# Fitting a helical minibinder to a histidine kinase sheet

An arginine projected from a β-sheet, offering both a charged tip and a long aliphatic stem beside a patch of valines. This site belonged to the target, a histidine kinase domain-containing protein from Streptomyces klenkii, and the binder was an 88-residue helical minibinder. All structures and changes in binding described here came from computation, not measurement.

Target sequence: MLARLRGVERRIAEAASLFRESLAGIDDAEPGRELHATLVADCRAFAERTGILARCVGVTPVPELDAERRRALVAVAREALLNVEKHARAGSVVVSLASLDGGVSMAVADDGLGLAGDPDPAWSSGRGLLAARERLERLGGTLSVVSDEDGGLTVRAWLP

Starting binder sequence: ERERERDRDERRRRRRIERYREEGEEIIEEARERIDELRERGEDGLADVIEAAVELLEENIQEMLESGDSLSLLIFPVLAPQLREMMD

Co-folded model of the target and the binder:
Amino acid sequence: MLARLRGVERRIAEAASLFRESLAGIDDAEPGRELHATLVADCRAFAERTGILARCVGVTPVPELDAERRRALVAVAREALLNVEKHARAGSVVVSLASLDGGVSMAVADDGLGLAGDPDPAWSSGRGLLAARERLERLGGTLSVVSDEDGGLTVRAWLP
Amino acid sequence: ERERERDRDERRRRRRIERYREEGEEIIEEARERIDELRERGEDGLADVIEAAVELLEENIQEMLESGDSLSLLIFPVLAPQLREMMD
């Protein structure tokens, strides 16, 4: 028990140090490296293609996910980014990762029109997000969409 | 007319920055109390994680105050709730 706790504490401290020293890259040894690197690359490619400012933010180190769980979160992020491109009329988007309740919390937030500002049913008919939610739910996770009073939408996903 | 619209936009932006700064400082105060509690219990690993997130929020607030650019303003409403959730 004590050895496990010391191992967990050491990994947390190491990840916090790497997070503070992060410029744009990710240390190869860091847990959750593949997920974070994929989202950074997706944000970079999205910004280059669309002209929308995009940033991926690691709020805390996240646990390593198996490939199925990682693919599920990436699919949510990609579908959310596509919706931003098509419907939000946003200038910026942020993708965030944090550890929560032993799992991974991800958010995709934009500064666009939000639900109240868009009469187009594309966000409400977001069949990609519906499929992504069902996939997350089969894995024990959740997905929600929240409208911000200052504008924009936030897609929040969690996997245990 | 365009000058008046720019002035209104700038005042709105400054009010949002001030609101976020005030909320952020409140969250940071709560987080530092939580960190102290965790360290007293010997839970230094979790305290270190929360402290790192506090430093990120402090950097976000500083960036908002210095530039007020769209990304810095968008990061705050994502980061602040996540920090609150970490503190239980």
């Amino acid at each position: 028990m004590l050895a496990r706790l010391r191992g967990v504490e050491r990994r947390i401290a190491e990840a916090a140090s790497l997070f503070r020293e992060s410029l744009a890259g990710i240390d190869d040894a860091e847990p959750g490296r593949e997920l974070h690197a994929t989202l950074v690359a997706d944000c970079r490619a999205f910004a280059e293609r669309t002209g929308i400012l995009a940033r991926c933010v690691g709020v805390t180190p996240v646990p390593e996910l198996d490939a199925e769980r990682r693919r599920a979160l990436v699919a949510v992020a990609r579908e959310a980014l596509l919706n931003v491109e098509k419907h939000a009329r946003a200038g910026s988007v942020v993708v965030s990762l944090a550890s929560l309740d032993g799992g991974v919390s991800m958010a995709v937030a934009d500064d666009g029109l939000g639900l109240a500002g868009d009469p187009d049913p594309a966000w409400s008919s977001g069949r990609g997000l519906l499929a992504a939610r069902e996939r997350l739910e089969r894995l024990g996770g959740t997905l929600s969409v929240v409208s911000d009073e200052d504008g924009g939408l936030t897609v929040r996903a969690w996997l245990p | 007319e365009r000058e008046r619209e720019r002035d209104r936009d700038e005042r709105r932006r400054r009010r949002r920055i001030e609101r976020y700064r005030e909320e952020g400082e409140e969250i940071i105060e709560e987080a530092r109390e939580r960190i102290d509690e965790l360290r007293e219990r010997g839970e230094d690993g979790l305290a270190d994680v929360i402290e790192a997130a506090v430093e990120l929020l402090e950097e976000n607030i500083q960036e908002m105050l210095e530039s007020g650019d769209s990304l810095s303003l968008l990061i705050f409403p994502v980061l602040a709730p996540q920090l609150r959730e970490m503190m239980d």

Binder helix 3 lay across the sheet, with Leu71 and Ile75 against that arginine, target Arg55, and Leu74 against target Val94 and its neighbours. Helix 2 reached target Arg55 and Thr60, while helix 1 met target Asp150 in a loop. This design served as the first lead.

## E55A/L56I/V78I/L79F

Carrying E55A/L56I/V78I/L79F, the binder was predicted to bind far more weakly than the starting design. Binder Leu79 had rested on target Val59, whereas binder Leu56 and Val78 had only grazed the target and Glu55 had made no lasting contact. The mutant could not be placed reliably, so no single substitution could be blamed, and it was discarded.

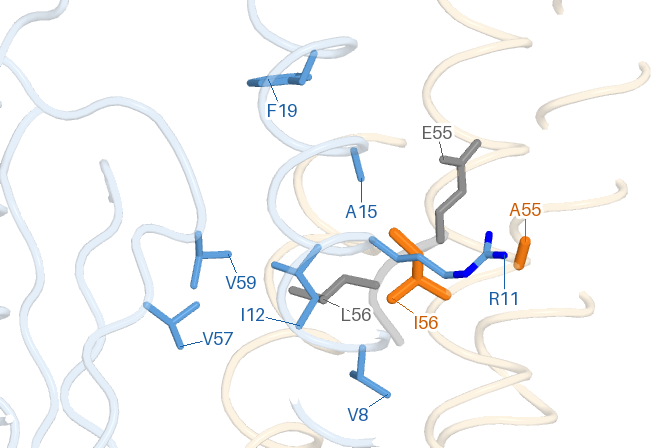
L56I and E55A near target Arg11, Phe19, Val57 and Val59, with old side chains gray, new ones orange and target residues blue. Dashes in these pictures mark polar contacts in a single prediction; only those that persist from model to model count as bonds in the text.

## G45I/A53M/E55W/L71V

Following G45I/A53M/E55W/L71V, predicted binding was reduced, and the starting design stayed. Binder Ile45 found target Arg4 and Val8, but Met53 and Trp55 made little or no contact. The shorter Val71 kept target Arg55 while trading Leu53 and Ser92 for Val94. The binder shifted, and its Glu63 lost a salt bridge to target Arg55; new salt bridges from helix 1 apparently did not compensate.

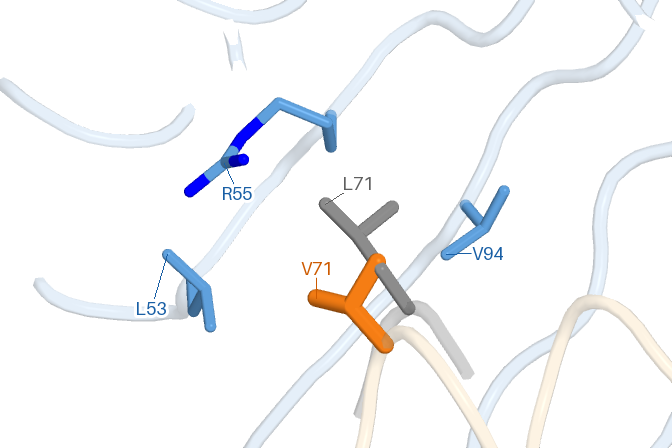
L71V beside target Leu53, Arg55 and Val94, with the old binder laid onto the new pose.

## L71S

The computed outcome for L71S, against the current lead, was a large loss. Serine hydrogen-bonded to target Arg55 but gave up leucine's packing on target Leu53 and Ser92. Again the binder moved, losing contacts from helices 1 and 2. Leucine, whose nonpolar bulk probably helped hold the binder in register, was retained.

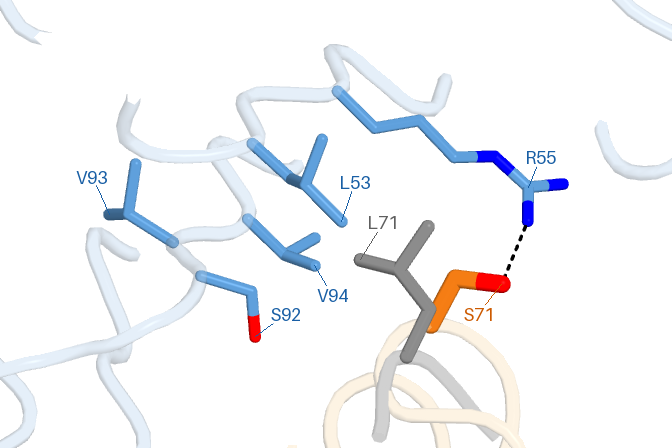
L71S among target Leu53, Arg55, Ser92 and Val94.

## M86I

In the M86I mutant, the modelled interaction was strengthened, making this the current lead. Both side chains, near the end of helix 3, lay against target Thr60, so the contacts did not explain the gain. The less flexible isoleucine may have cost less entropy to fix in place.

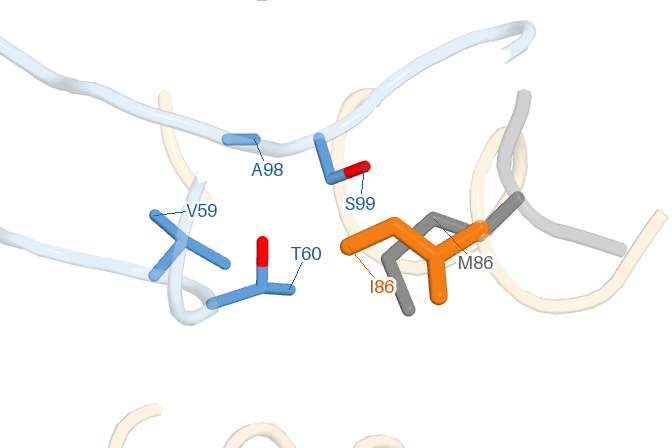
M86I near target Val59, Thr60, Ala98 and Ser99.

## I75T

With I75T, the binder was predicted to improve on the current lead, and the substitution was kept. Isoleucine had pressed against target Arg55 and Val94; threonine hydrogen-bonded to the arginine instead. Binder Val78 now covered target Val94, and binder Leu71 reached target Ala54. A small hydroxyl-bearing side chain plausibly suited the charged neighbour better.

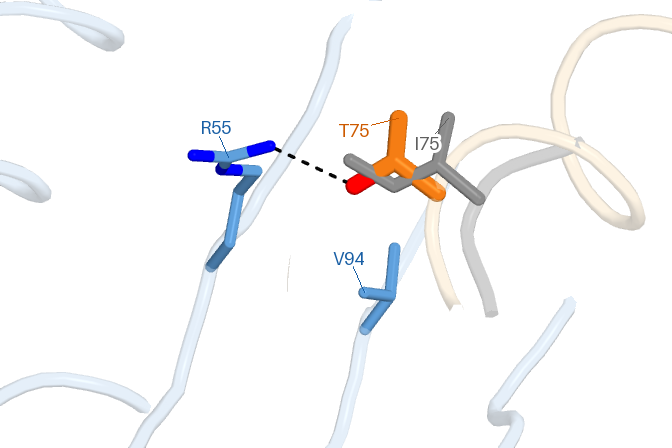
I75T beside target Arg55 and Val94.

## L74F

After L74F, computed binding was sharply reduced, and the mutant was dropped. Leucine had spanned two target segments, Ser92 to Val94 and Ala109 to Asp111. Phenylalanine touched only the latter, suggesting that a flat ring could not sit where the branched side chain had.

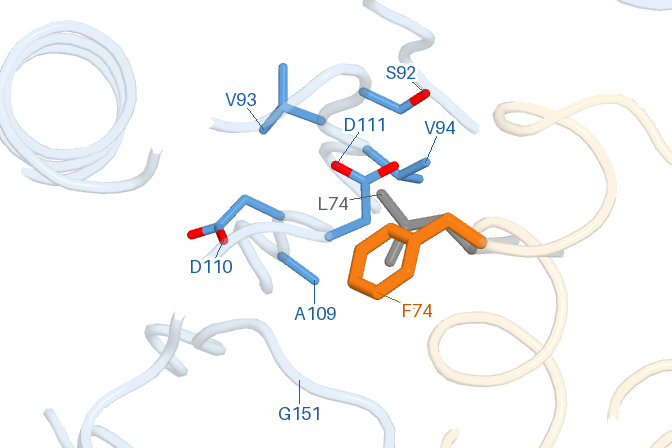
L74F with target Ser92 to Val94, Ala109 to Asp111, and Gly151.

## P77R/Q82D

For P77R/Q82D, the predicted result was a gain over the current lead, and both substitutions were carried forward. Binder Pro77 had merely brushed target Asp148; arginine formed a salt bridge with it and hydrogen-bonded to the backbone of target Gly151. Binder Asp82 exchanged glutamine's hydrogen bond to target Ser96 for a salt bridge to target Arg156, replacing binder Glu85 in that role. Charge pairing probably helped, although neither substitution was tested alone.

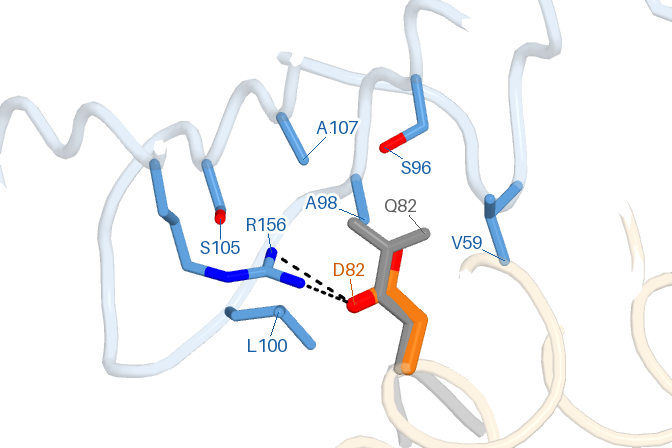
Q82D among target Val59, Ser96 and Arg156.

## S70E/L71Y/R77K/E85V

In the S70E/L71Y/R77K/E85V mutant, the predicted interaction was weakened, so the current lead stood. Binder Tyr71 added hydrogen bonds to target Arg55 and the Ala54 backbone, binder Lys77 kept the bridge to target Asp148, and binder Val85 still touched target Leu100. However, binder Glu70 lost serine's hydrogen bond to target Ser92 and approached target Asp111. Repulsion between these carboxylates may have outweighed the added contacts.

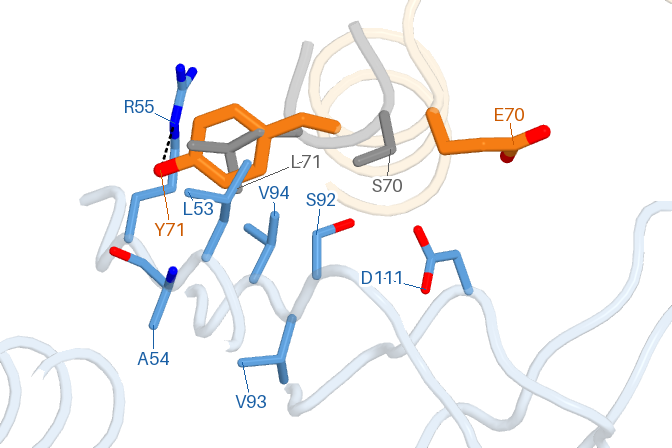
L71Y and S70E near target Ala54, Arg55, Ser92 and Asp111.

## L74Y

Carrying L74Y, the binder was impaired in modelled binding, and the current lead was retained. Tyrosine hydrogen-bonded to the backbone of target Asp150 and Gly151 but, like phenylalanine, left the target strand from Ser92 to Val94. The polar bonds seemed unable to repay that lost packing.

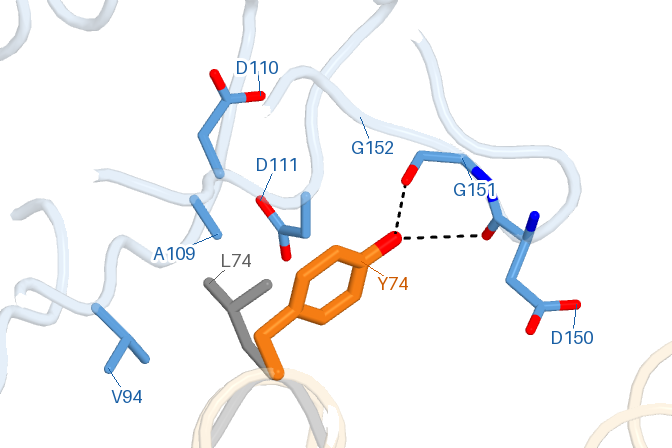
L74Y among target Val94, Asp110, Asp111, Asp150 and Gly151.

## R16Y/V49Q/L74Y/T75V

Following R16Y/V49Q/L74Y/T75V, predicted binding fell steeply, and none of the substitutions was kept. Binder Arg16 and Val49 had rested on target Asp150 and Thr60, respectively. No dependable complex emerged to show new contacts. Tyr74 had already been unfavorable alone, and Val75 lacked the hydroxyl that engaged target Arg55, so both may have contributed.

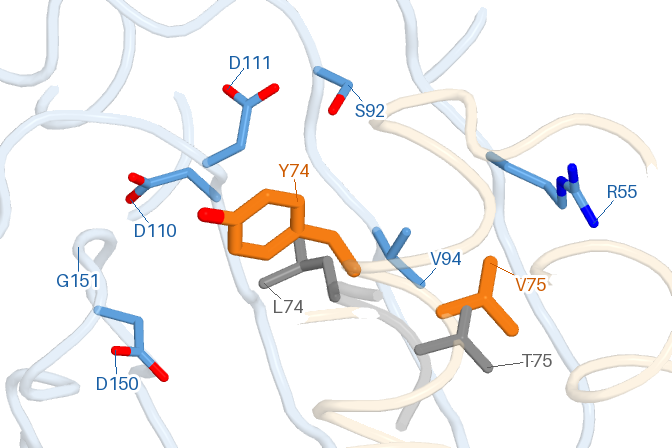
L74Y and T75V with target Arg55, Val94, Asp110 and Asp150.

## R6I

The computed outcome for R6I was a wash, leaving the current lead in place. Neither arginine nor isoleucine at this helix 1 position engaged the target consistently, which probably explained why removing a charge mattered so little.

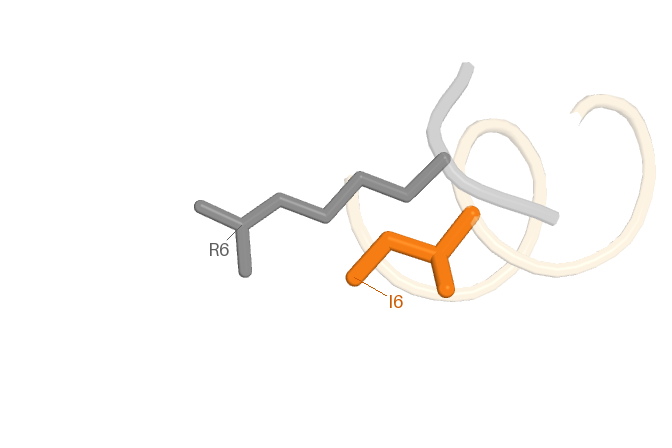
R6I, with the old binder laid onto the new pose and no target residue close enough to draw.

## Y20I/L79E

In the Y20I/L79E mutant, the modelled interaction was greatly weakened, and the pair was set aside. Binder Ile20 lost tyrosine's hydrogen bond to target Asp150. Binder Glu79 hydrogen-bonded to target Ser22 but placed a charged side chain against the nonpolar target Val59. Either change could have driven the accompanying shift, which broke contacts with target Arg55, Thr60 and Ser92.

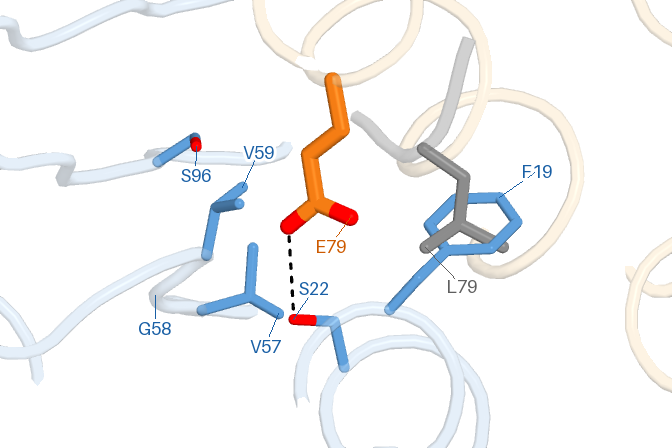
L79E near target Ser22, Val57 and Val59, with the old binder laid onto the new pose.

## E66A

Bearing E66A, the binder was essentially unchanged in predicted binding, and the current lead stayed. This helix 2 position had no persistent partner on the target before or after, so there was presumably little to lose.

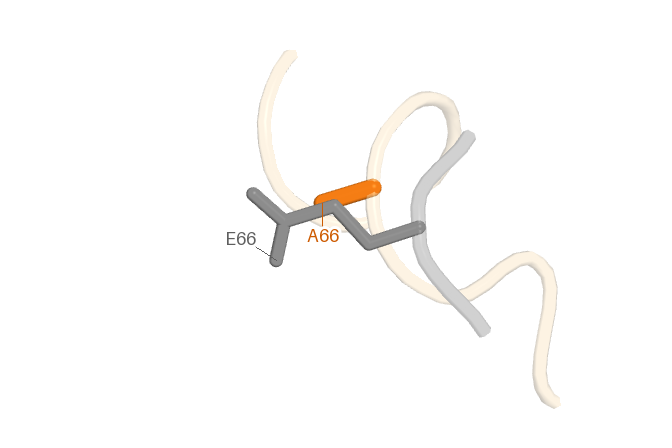
E66A, with no target residue near enough to draw.

## V49D/N60S/E66A/P81Q

Following V49D/N60S/E66A/P81Q, computed binding was enhanced, and this mutant became the current lead. Binder Gln81 hydrogen-bonded to target Asp148, which proline had not engaged. Binder Asp49 stayed on target Thr60, while binder Ser60 and Ala66 made no regular contact.

Nearby, binder Asp82 gained a hydrogen bond to target Ser96, and binder Glu85 left target Leu100 and the like-charged Asp101 to pair with target Arg156. Binder Ile86 lost target Thr60. The richer polar network was a plausible cause of the gain, but the credit belonged to the set.

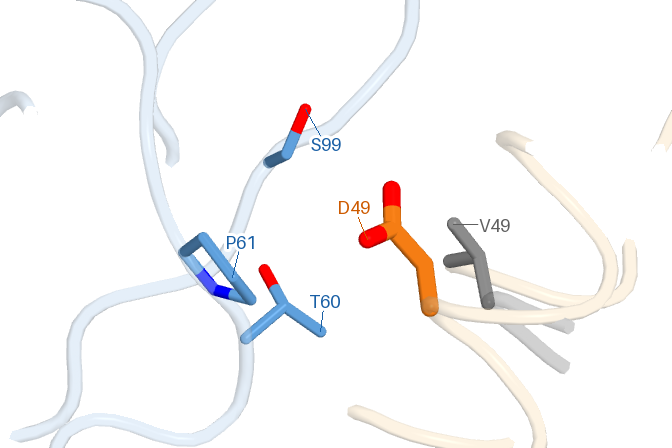
V49D beside target Thr60, Pro61 and Ser99.

## E63P

For E63P, the predicted outcome was neither gain nor loss, and the substitution was not adopted. Proline removed the salt bridge from binder helix 2 to target Arg55 and supplied no replacement. That bridge therefore appeared dispensable, perhaps because ion pairing barely repaid the cost of shedding water.

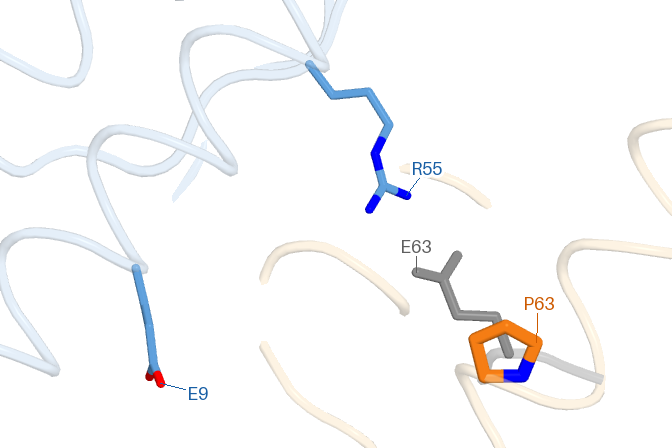
E63P with target Glu9 and Arg55.

## E85D

In the E85D mutant, the modelled interaction was preserved, and the current lead remained. The shorter aspartate packed against target Leu100 instead of Arg156 yet kept the salt bridge to that arginine, suggesting that either length would serve.

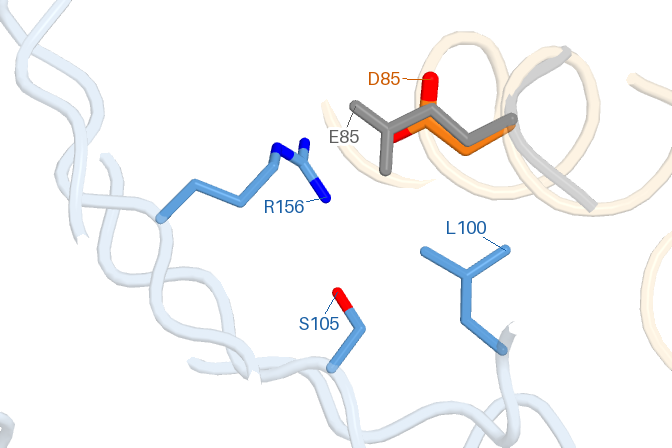
E85D near target Leu100, Ser105 and Arg156.

## The resulting design

The best design carried V49D/N60S/E66A/I75T/P77R/P81Q/Q82D/M86I. It was predicted to bind far better than the starting design, with a confidently modelled interface.

Final binder sequence: ERERERDRDERRRRRRIERYREEGEEIIEEARERIDELRERGEDGLADDIEAAVELLEESIQEMLASGDSLSLLTFRVLAQDLREIMD

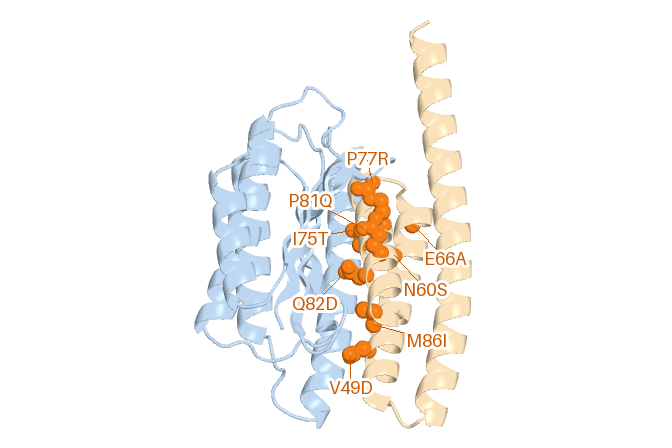
The final complex, with the target pale blue, the binder pale orange and side chains that differ from the start as orange spheres.

## What the target asked of a binder

The predictions favored an aliphatic core on binder helix 3: Leu71 against target Leu53, Arg55 and Ser92, Leu74 spanning the target segments around Val94 and Ala109, and probably Leu79 on target Val59. At binder position 75, they preferred threonine, hydrogen-bonded to target Arg55, over isoleucine.

Around this core they favored complementary polar groups, although the evidence came from combined substitutions. Binder Arg77 and Gln81 met target Asp148, acidic residues at binder positions 82 and 85 met target Arg156, and binder Ser70 and Tyr20 hydrogen-bonded to target Ser92 and Asp150, respectively.

The predictions argued against aromatic rings at binder position 74 and a small polar residue at 71 and, less certainly, against negative charge at 70 or 79. New hydrogen bonds did not rescue mutants that gave up leucine packing on the sheet.